# Fitting an antibody Fv to a Chloroflexota acyltransferase

This site on an acyltransferase from Chloroflexota mixes charged side chains with nonpolar and aromatic ones, spread over strands and loops. A binder must cover the greasy surface while compensating any polar groups it takes away from water.

Target sequence: MARTPVYMPKFGMTMTEALIVEWHFKPGDQISAGDVLVTIETEKVNEDLEASVSGTLVELLYPADEEVPVGEIIAYIDAA

Starting Fv: VH: QVQLQESGPGLVKPSETLSLTCTVSGFSVSDYLMHWVRQAPGKGLEWLGVILGPDNTIYNTPFTSRLTISVDTSKNQFSLKLSSVTAADTAVYYCARQDKGAIAHWGQGTLVTVSS VL: EIVLTQSPDFQSVTPKEKVTITCRASQSVDSLLHWYQQKPDQSPKLLIKHASKLESGIPSRFSGSGSGTDFTLTINSLEAEDAATYYCQQSYKWPYTFGQGTKLEIK

A model of the two together, with the target as the first chain:
């Protein structure tokens, strides 16, 4: 199982960071591709970030209510 | 104030079970990946295993039949049991916490000697 | 299992010199490679995470670089307290593995 990073995405051209609003899974949980991992807030609009791979959620690197720069690793999944 | 402290017997007889406890403060063991790592005298670091959640443990391949890692959330402790020990299991044993992808916080380590 | 091979095993160096230590992985670990310092009778101390990110509280003379299979730890202007053994460690796959260590002595 390879460790796959999940990055804070860039939804808009001027976006440099986003707020983590809510994680929908915990470390140890099984994730299916397409599951909503986290809701983030950009420019006062909530966006859902979906898992790109199926596997085990290993680690959440930032808690909810924290602003995280675009491109930072925010979670790790061990891909199936 | 993240702190980790290993405890247990320093001397264990061959064929018996080595049993260690890691007591932590400043965080809950259930919120982080918790690791055991050991180091034989004069040797390098050897990863033993991790607990991801109450029922999700991963062991290094040579130890899968002998090693048990468990957590007691009510005492904020996690534990290592290694059965059927030999002199090759003599080492300093560390408990450690992962933070942001890396093993950032380590206990002081405790020496366990396996000798008859 | 991913094998990490460090070079050199041992190096004796003069204070204020630049030191490089290499870590080669048997397969790609992307950037999931970390560096630790261990002084005699002490626990390992995290220096660098994710190949190049300096851990908080670590002096800026330490730096890391690389990705994939080839990684380097650099110490600019070595100080006496840097006498220690250095380990690389990958977190790309279970089981986690460490390099065999590089011992630095300061003259």
């Amino acid at each position: 199982m390879a460790r796959t990073p999940v990055y804070m995405p860039k939804f808009g051209m001027t976006m440099t960071e986003a707020l983590i609003v809510e994680w929908h899974f915990k470390p140890g949980d099984q994730i299916s591709a397409g599951d909503v991992l986290v809701t983030i807030e950009t420019e006062k609009v909530n966006e859902d970030l979906e898992a790109s791979v199926s596997g085990t959620l290993v680690e959440l690197l930032y808690p909810a209510d924290e602003e995280v720069p675009v491109g930072e690793i925010i979670a790790y999944i061990d891909a199936a | 104030q993240v702190q980790l402290q290993e405890s247990g017997p320093g001397l264990v007889k061959p064929s018996e079970t080595l049993s260690l406890t890691c007591t932590v403060s400043g965080f809950s063991v259930s919120d982080y990946l918790m690791h055991w790592v050991r180091q034989a005298p004069g040797k390098g670091l050897e990863w033993l295993g991790v607990i991801l959640g109450p029922d999700n443990t991963i062991y290094n391949t040579p130890f899968t039949s002998r090693l048990t890692i468990s957590v007691d959330t009510s005492k904020n402790q996690f534990s290592l049991k290694l059965s059927s020990v030999t002199a090759a299991d003599t080492a300093v044993y560390y408990c450690a916490r992962q933070d942001k992808g890396a093993i950032a916080h380590w206990g002081q380590g405790t020496l366990v000697t396996v000798s008859s | 299992e991913i094998v990490l091979t460090q070079s050199p095993d041992f190096q004796s160096v003069t204070p204020k010199e630049k030191v490089t230590i290499t870590c080669r992985a048997s397969q790609s670990v992307d950037s999931l490679l970390h560096w630790y310092q261990q002084k005699p009778d002490q626990s390992p101390k995290l220096l660098i995470k994710h190949a190049s990110k300096l851990e908080s509280g670590i002096p800026s003379r330490f730096s890391g670089s690389g990705s994939g299979t080839d990684f380097t730890l650099t110490i600019n202007s070595l100080e006496a307290e840097d006498a220690a053994t250095y380990y690389c460690q990958q977190s790309y796959k279970w089981p986690y593995t460490f390099g065999q260590g590089t011992k630095l002595e300061i003259k």

All structures and binding outcomes here are computed, and none has been measured. The prefixes H: and L: mark the binder's heavy and light chains, and unprefixed residues belong to the target. Numbering is sequential along each chain.

Initially, the light chain meets A2, R3, Y76 and D78, while the heavy chain meets V58, E59 and L61. Each trial mutates the template, the best design so far, and is compared with it.

## Trial 1: H:D99→G

What is your verdict on H:D99→G: a help, a hindrance, or neither for binding?

Result: A predicted help, and the variant becomes the template.

Both residues only graze E59 from CDR-H3, but elsewhere H:L52 now rests against V58 and H:K100 against Y62. Removing a negative charge near E59 may relieve repulsion.

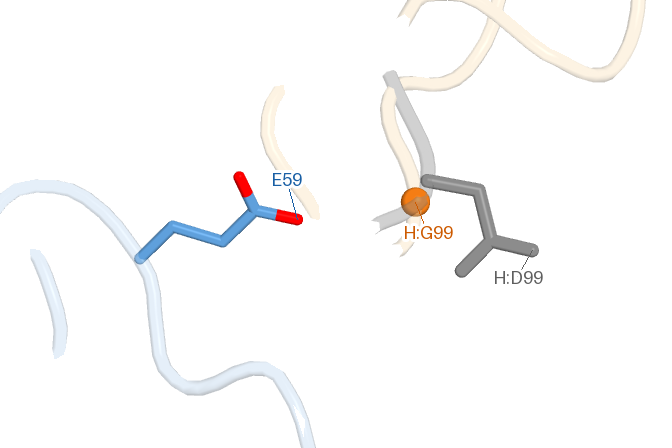
H:D99→G beside E59, with the old residue gray, the new one orange and the target blue. These views use one predicted model apiece and draw its polar contacts as dashes; the description keeps to bonds found in a majority of the models.

## Trial 2: L:W94→E

Could L:W94→E boost affinity for the target?

Result: No, predicted binding falls sharply.

This CDR-L3 tryptophan lies against R3 and hydrogen-bonds to D78. With glutamate, no reliable pose emerges. Although an acid might attract R3, it probably sacrifices the broad packing surface and repels D78.

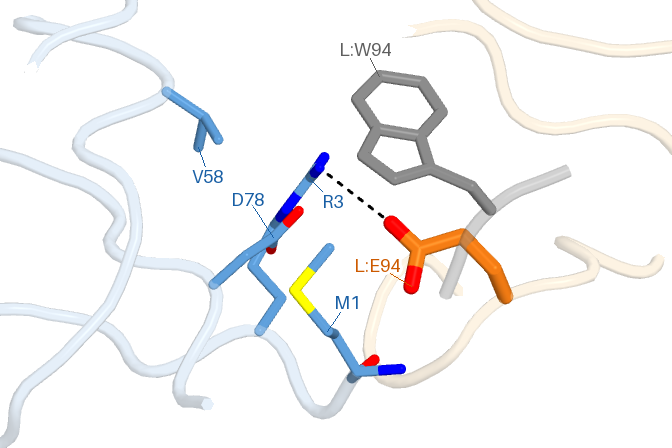
L:W94→E with target residues M1, R3, V58 and D78.

## Trial 3: H:Q98→F

How would H:Q98→F change the interaction with the target?

Result: It is predicted to weaken it greatly.

Glutamine in CDR-H3 both touches and hydrogen-bonds to E59. The variant cannot be placed with confidence, plausibly because phenylalanine offers that carboxylate bulk without a hydrogen-bond donor.

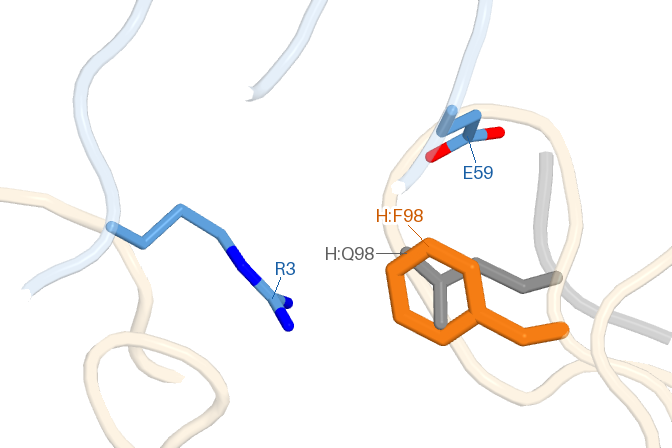
H:Q98→F with target residues R3 and E59.

## Trial 4: L:K93→Y

Consider L:K93→Y. Does it raise, lower, or preserve binding?

Result: It lowers predicted binding by a wide margin.

This CDR-L3 lysine lies along M1 and A2, at the start of the target chain. A rigid ring may fit there less easily than a flexible chain, but the variant's pose is too uncertain to tell.

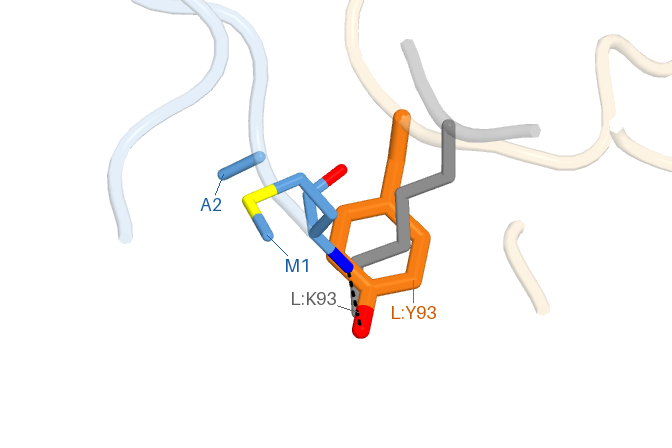
L:K93→Y with target residues M1 and A2.

## Trial 5: H:G99→H

Is H:G99→H a help, a hindrance, or neither?

Result: Neither, really, in the prediction, so glycine stays.

Histidine, like glycine, hardly reaches E59. Their similar showing suggests that the earlier gain comes from losing the acid rather than from glycine's small size.

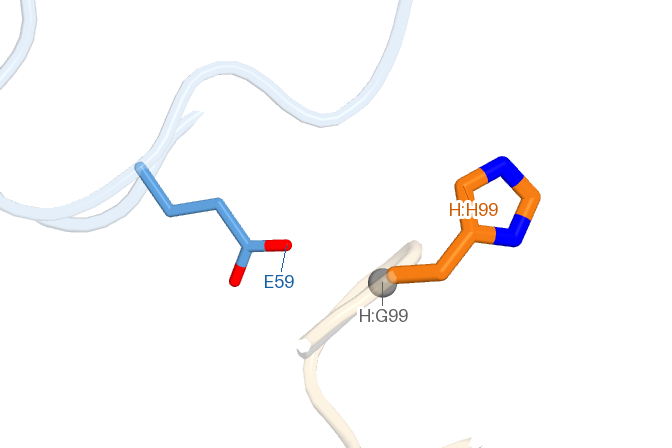
H:G99→H with target residue E59.

## Trial 6: L:W94→Y

Could L:W94→Y tighten the binder's hold on the target?

Result: No, it is expected to loosen it considerably.

Tyrosine is also aromatic and can donate a hydrogen bond, yet it yields no dependable pose. Taken with the glutamate result, this suggests that covering R3 while reaching D78 depends on the size and geometry of tryptophan's indole.

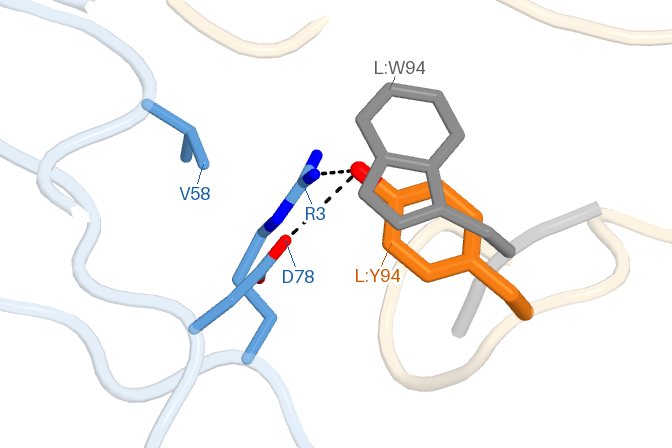
L:W94→Y with target residues R3, V58 and D78.

## Trial 7: L:Y96→K

What would L:Y96→K do to the interaction?

Result: It would severely weaken the modelled interaction.

This CDR-L3 tyrosine presses against R3 and hydrogen-bonds to it. Lysine leaves the binding geometry unresolved, probably because it removes the ring and sets a positive charge beside arginine.

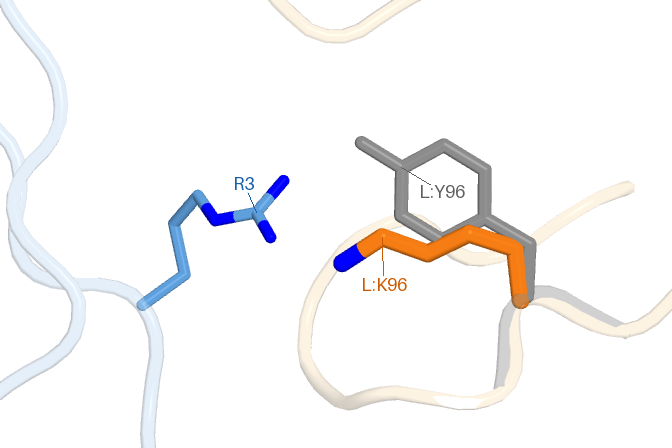
L:Y96→K near R3, with the variant laid onto the template's pose.

## Trial 8: H:G53→N

Consider H:G53→N. Does binding rise, fall, or hold steady?

Result: Predicted binding rises greatly, and the mutation joins the template.

Glycine in CDR-H2 only brushes P27, whereas asparagine hydrogen-bonds to its backbone. Proline's backbone offers a carbonyl acceptor, a natural partner for an amide donor, so the bond may anchor this loop. Next door, H:L52 shifts its packing from V58 to G28.

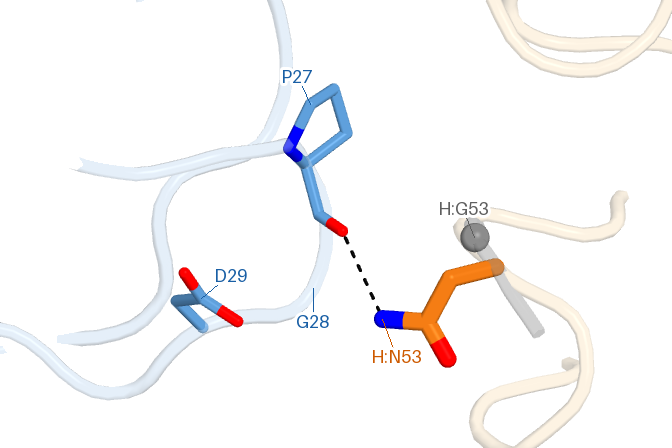
H:G53→N with target residues P27, G28 and D29.

## Trial 9: H:L33→K

How do you judge H:L33→K: a help, a hindrance, or neither?

Result: A major hindrance to predicted binding.

This CDR-H1 leucine covers P27 and V58, both nonpolar. No convincing complex emerges with lysine, whose charge would presumably shed water there without finding a partner.

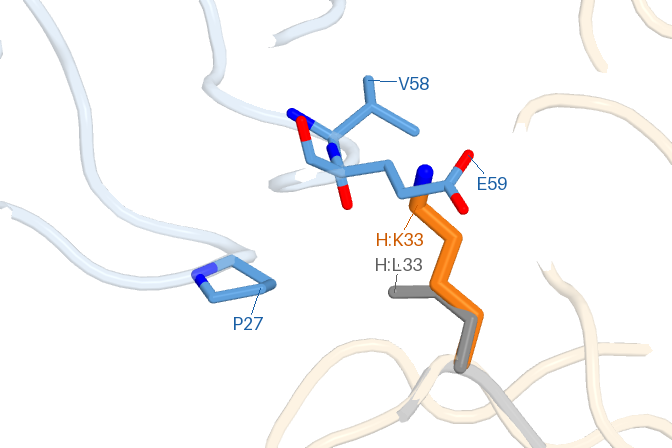
H:L33→K near P27, V58 and E59, with the variant laid onto the template's pose.

## Trial 10: H:K100→L

Could H:K100→L improve binding to the target?

Result: No, it reduces computed binding.

This CDR-H3 lysine contacts L61 and Y62 while its backbone hydrogen-bonds to E59. Leucine extends the packing to P63 but loses that bond. Elsewhere, H:N53 switches its bond from the backbone of P27 to that of G28, H:L52 leaves G28, and L:H50 loses its bond to Y76. The added packing apparently fails to repay this rearrangement.

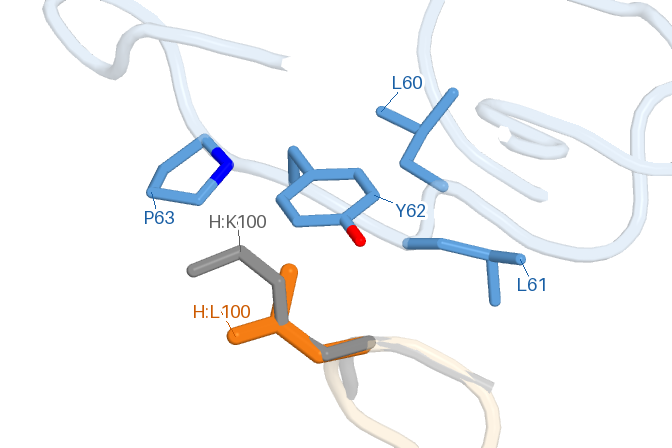
H:K100→L near L60, L61, Y62 and P63, with the template laid onto the new pose.

## Trial 11: H:N56→V

How would H:N56→V alter the interaction?

Result: It is predicted to strengthen it, and valine enters the template.

Asparagine in CDR-H2 hydrogen-bonds to the backbone of G28, which valine scarcely touches. The contacts do not explain the gain.

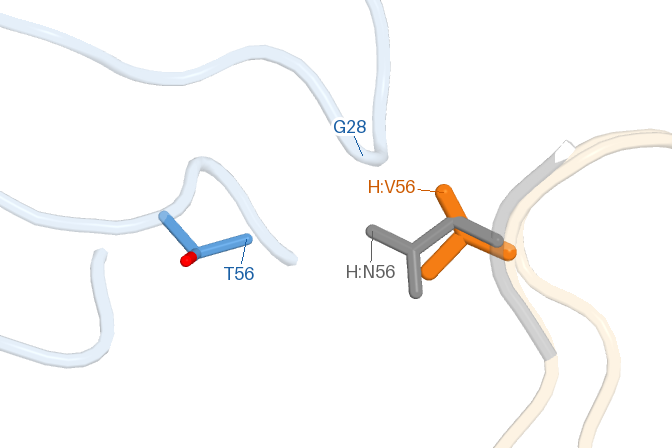
H:N56→V with target residues G28 and T56.

## Trial 12: H:L52→K

Consider H:L52→K. Does it raise, lower, or preserve binding?

Result: It lowers expected binding steeply.

This CDR-H2 leucine sits against G28, where the absence of a side chain allows a close approach. The lysine variant has no trustworthy pose, perhaps because burying a charge there is costly.

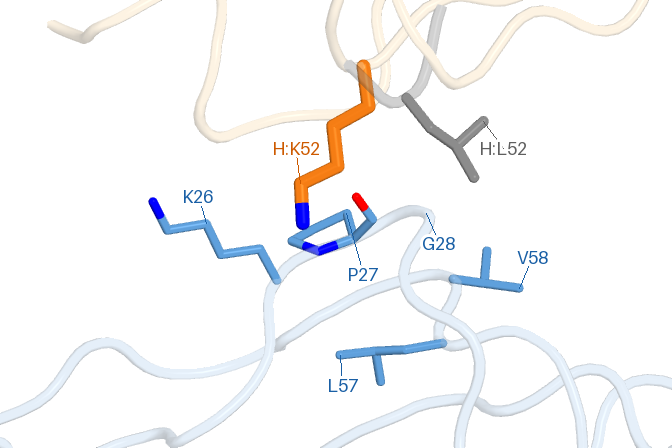
H:L52→K near K26, P27, G28, L57 and V58, with the variant laid onto the template's pose.

## Trial 13: H:K100→F

Would you call H:K100→F a help, a hindrance, or neither?

Result: A large predicted hindrance.

Lysine's side chain contacts Y62 in the current template. Phenylalanine spreads over L60, L61, Y62 and P63, but the backbone bond to E59 disappears. H:Q98 stops packing against E59 and gains a bond to the V58 backbone, H:N53 again trades P27 for G28, H:L52 leaves G28, and H:D31 meets K26. Accommodating the ring seems to pull the interface into a poorer arrangement.

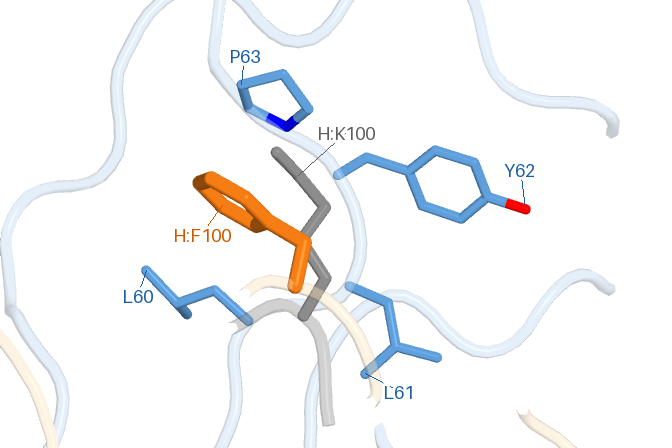
H:K100→F near L60, L61, Y62 and P63, with the template laid onto the new pose.

## Trial 14: H:K100→G

Could H:K100→G boost affinity?

Result: No, modelled affinity drops a long way.

Glycine keeps the backbone bond to E59 but gives up the contact with Y62. Together, the three replacements suggest that this position needs both the bond and the packing. Lysine's charge may also help near the acidic E59.

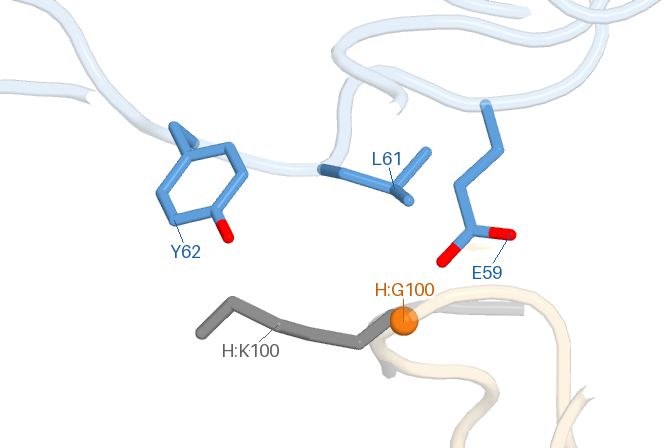
H:K100→G with target residues E59, L61 and Y62.

## Trial 15: H:V56→R

How would H:V56→R affect the interaction?

Result: It is predicted to weaken it, so valine stays.

Valine only skims G28, while arginine forms a hydrogen bond to T56. As with asparagine here, the bond may not repay the cost of immobilizing a polar side chain and displacing its water.

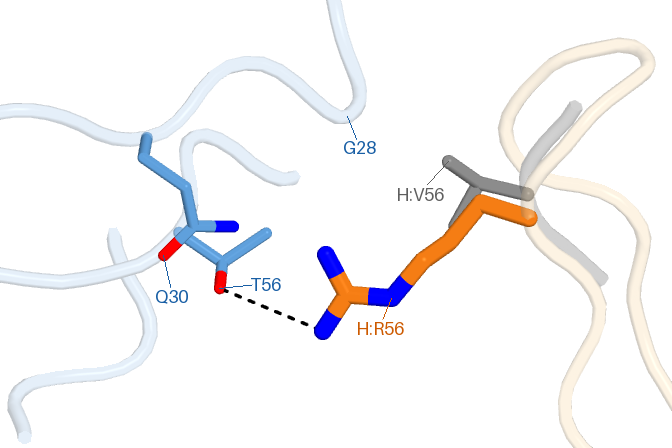
H:V56→R with target residues G28, Q30 and T56.

## The design with H:G53→N + H:N56→V + H:D99→G

The best design of the series carries these three mutations and is predicted to bind far better than the start, with a confidently modelled interface.

Final Fv: VH: QVQLQESGPGLVKPSETLSLTCTVSGFSVSDYLMHWVRQAPGKGLEWLGVILNPDVTIYNTPFTSRLTISVDTSKNQFSLKLSSVTAADTAVYYCARQGKGAIAHWGQGTLVTVSS VL: EIVLTQSPDFQSVTPKEKVTITCRASQSVDSLLHWYQQKPDQSPKLLIKHASKLESGIPSRFSGSGSGTDFTLTINSLEAEDAATYYCQQSYKWPYTFGQGTKLEIK

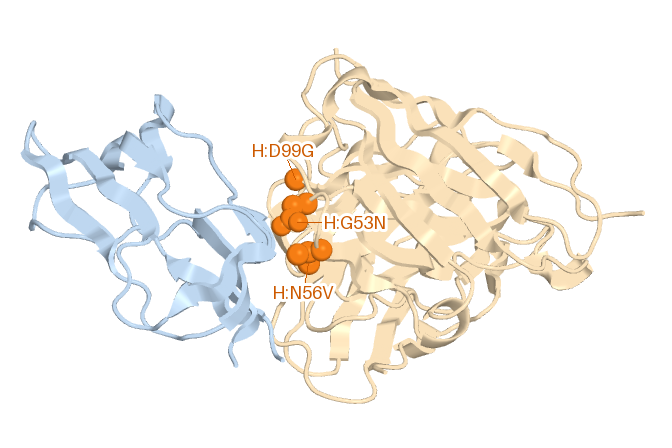
The whole complex, with the target pale blue, the binder pale orange and H:G53→N + H:N56→V + H:D99→G as orange spheres.

## What this target wants from a binder

On the light chain, the predictions favor aromatic packing and hydrogen bonds around R3. L:W94 covers it while reaching D78, L:Y96 bonds to it, and so do the backbones of L:S91 and L:Y92. Flexible L:K93 suits M1 and A2, while L:L32 and L:H50, neither varied here, meet Y76.

On the heavy chain, they favor hydrogen-bond donors for E59, supplied by the amide of H:Q98 and the backbones of H:K100 and H:G101, with the lysine side chain against Y62. Around P27, G28 and V58, they favor nonpolar H:L33 and H:L52 alongside the amide of H:N53. H:V56 is preferred to either polar alternative.

The predictions argue against acids beside E59 or D78, lysine against R3 or in place of those leucines, and tyrosine in place of L:K93 or L:W94. They also discourage trading the hydrogen bonds to E59 for hydrophobic bulk.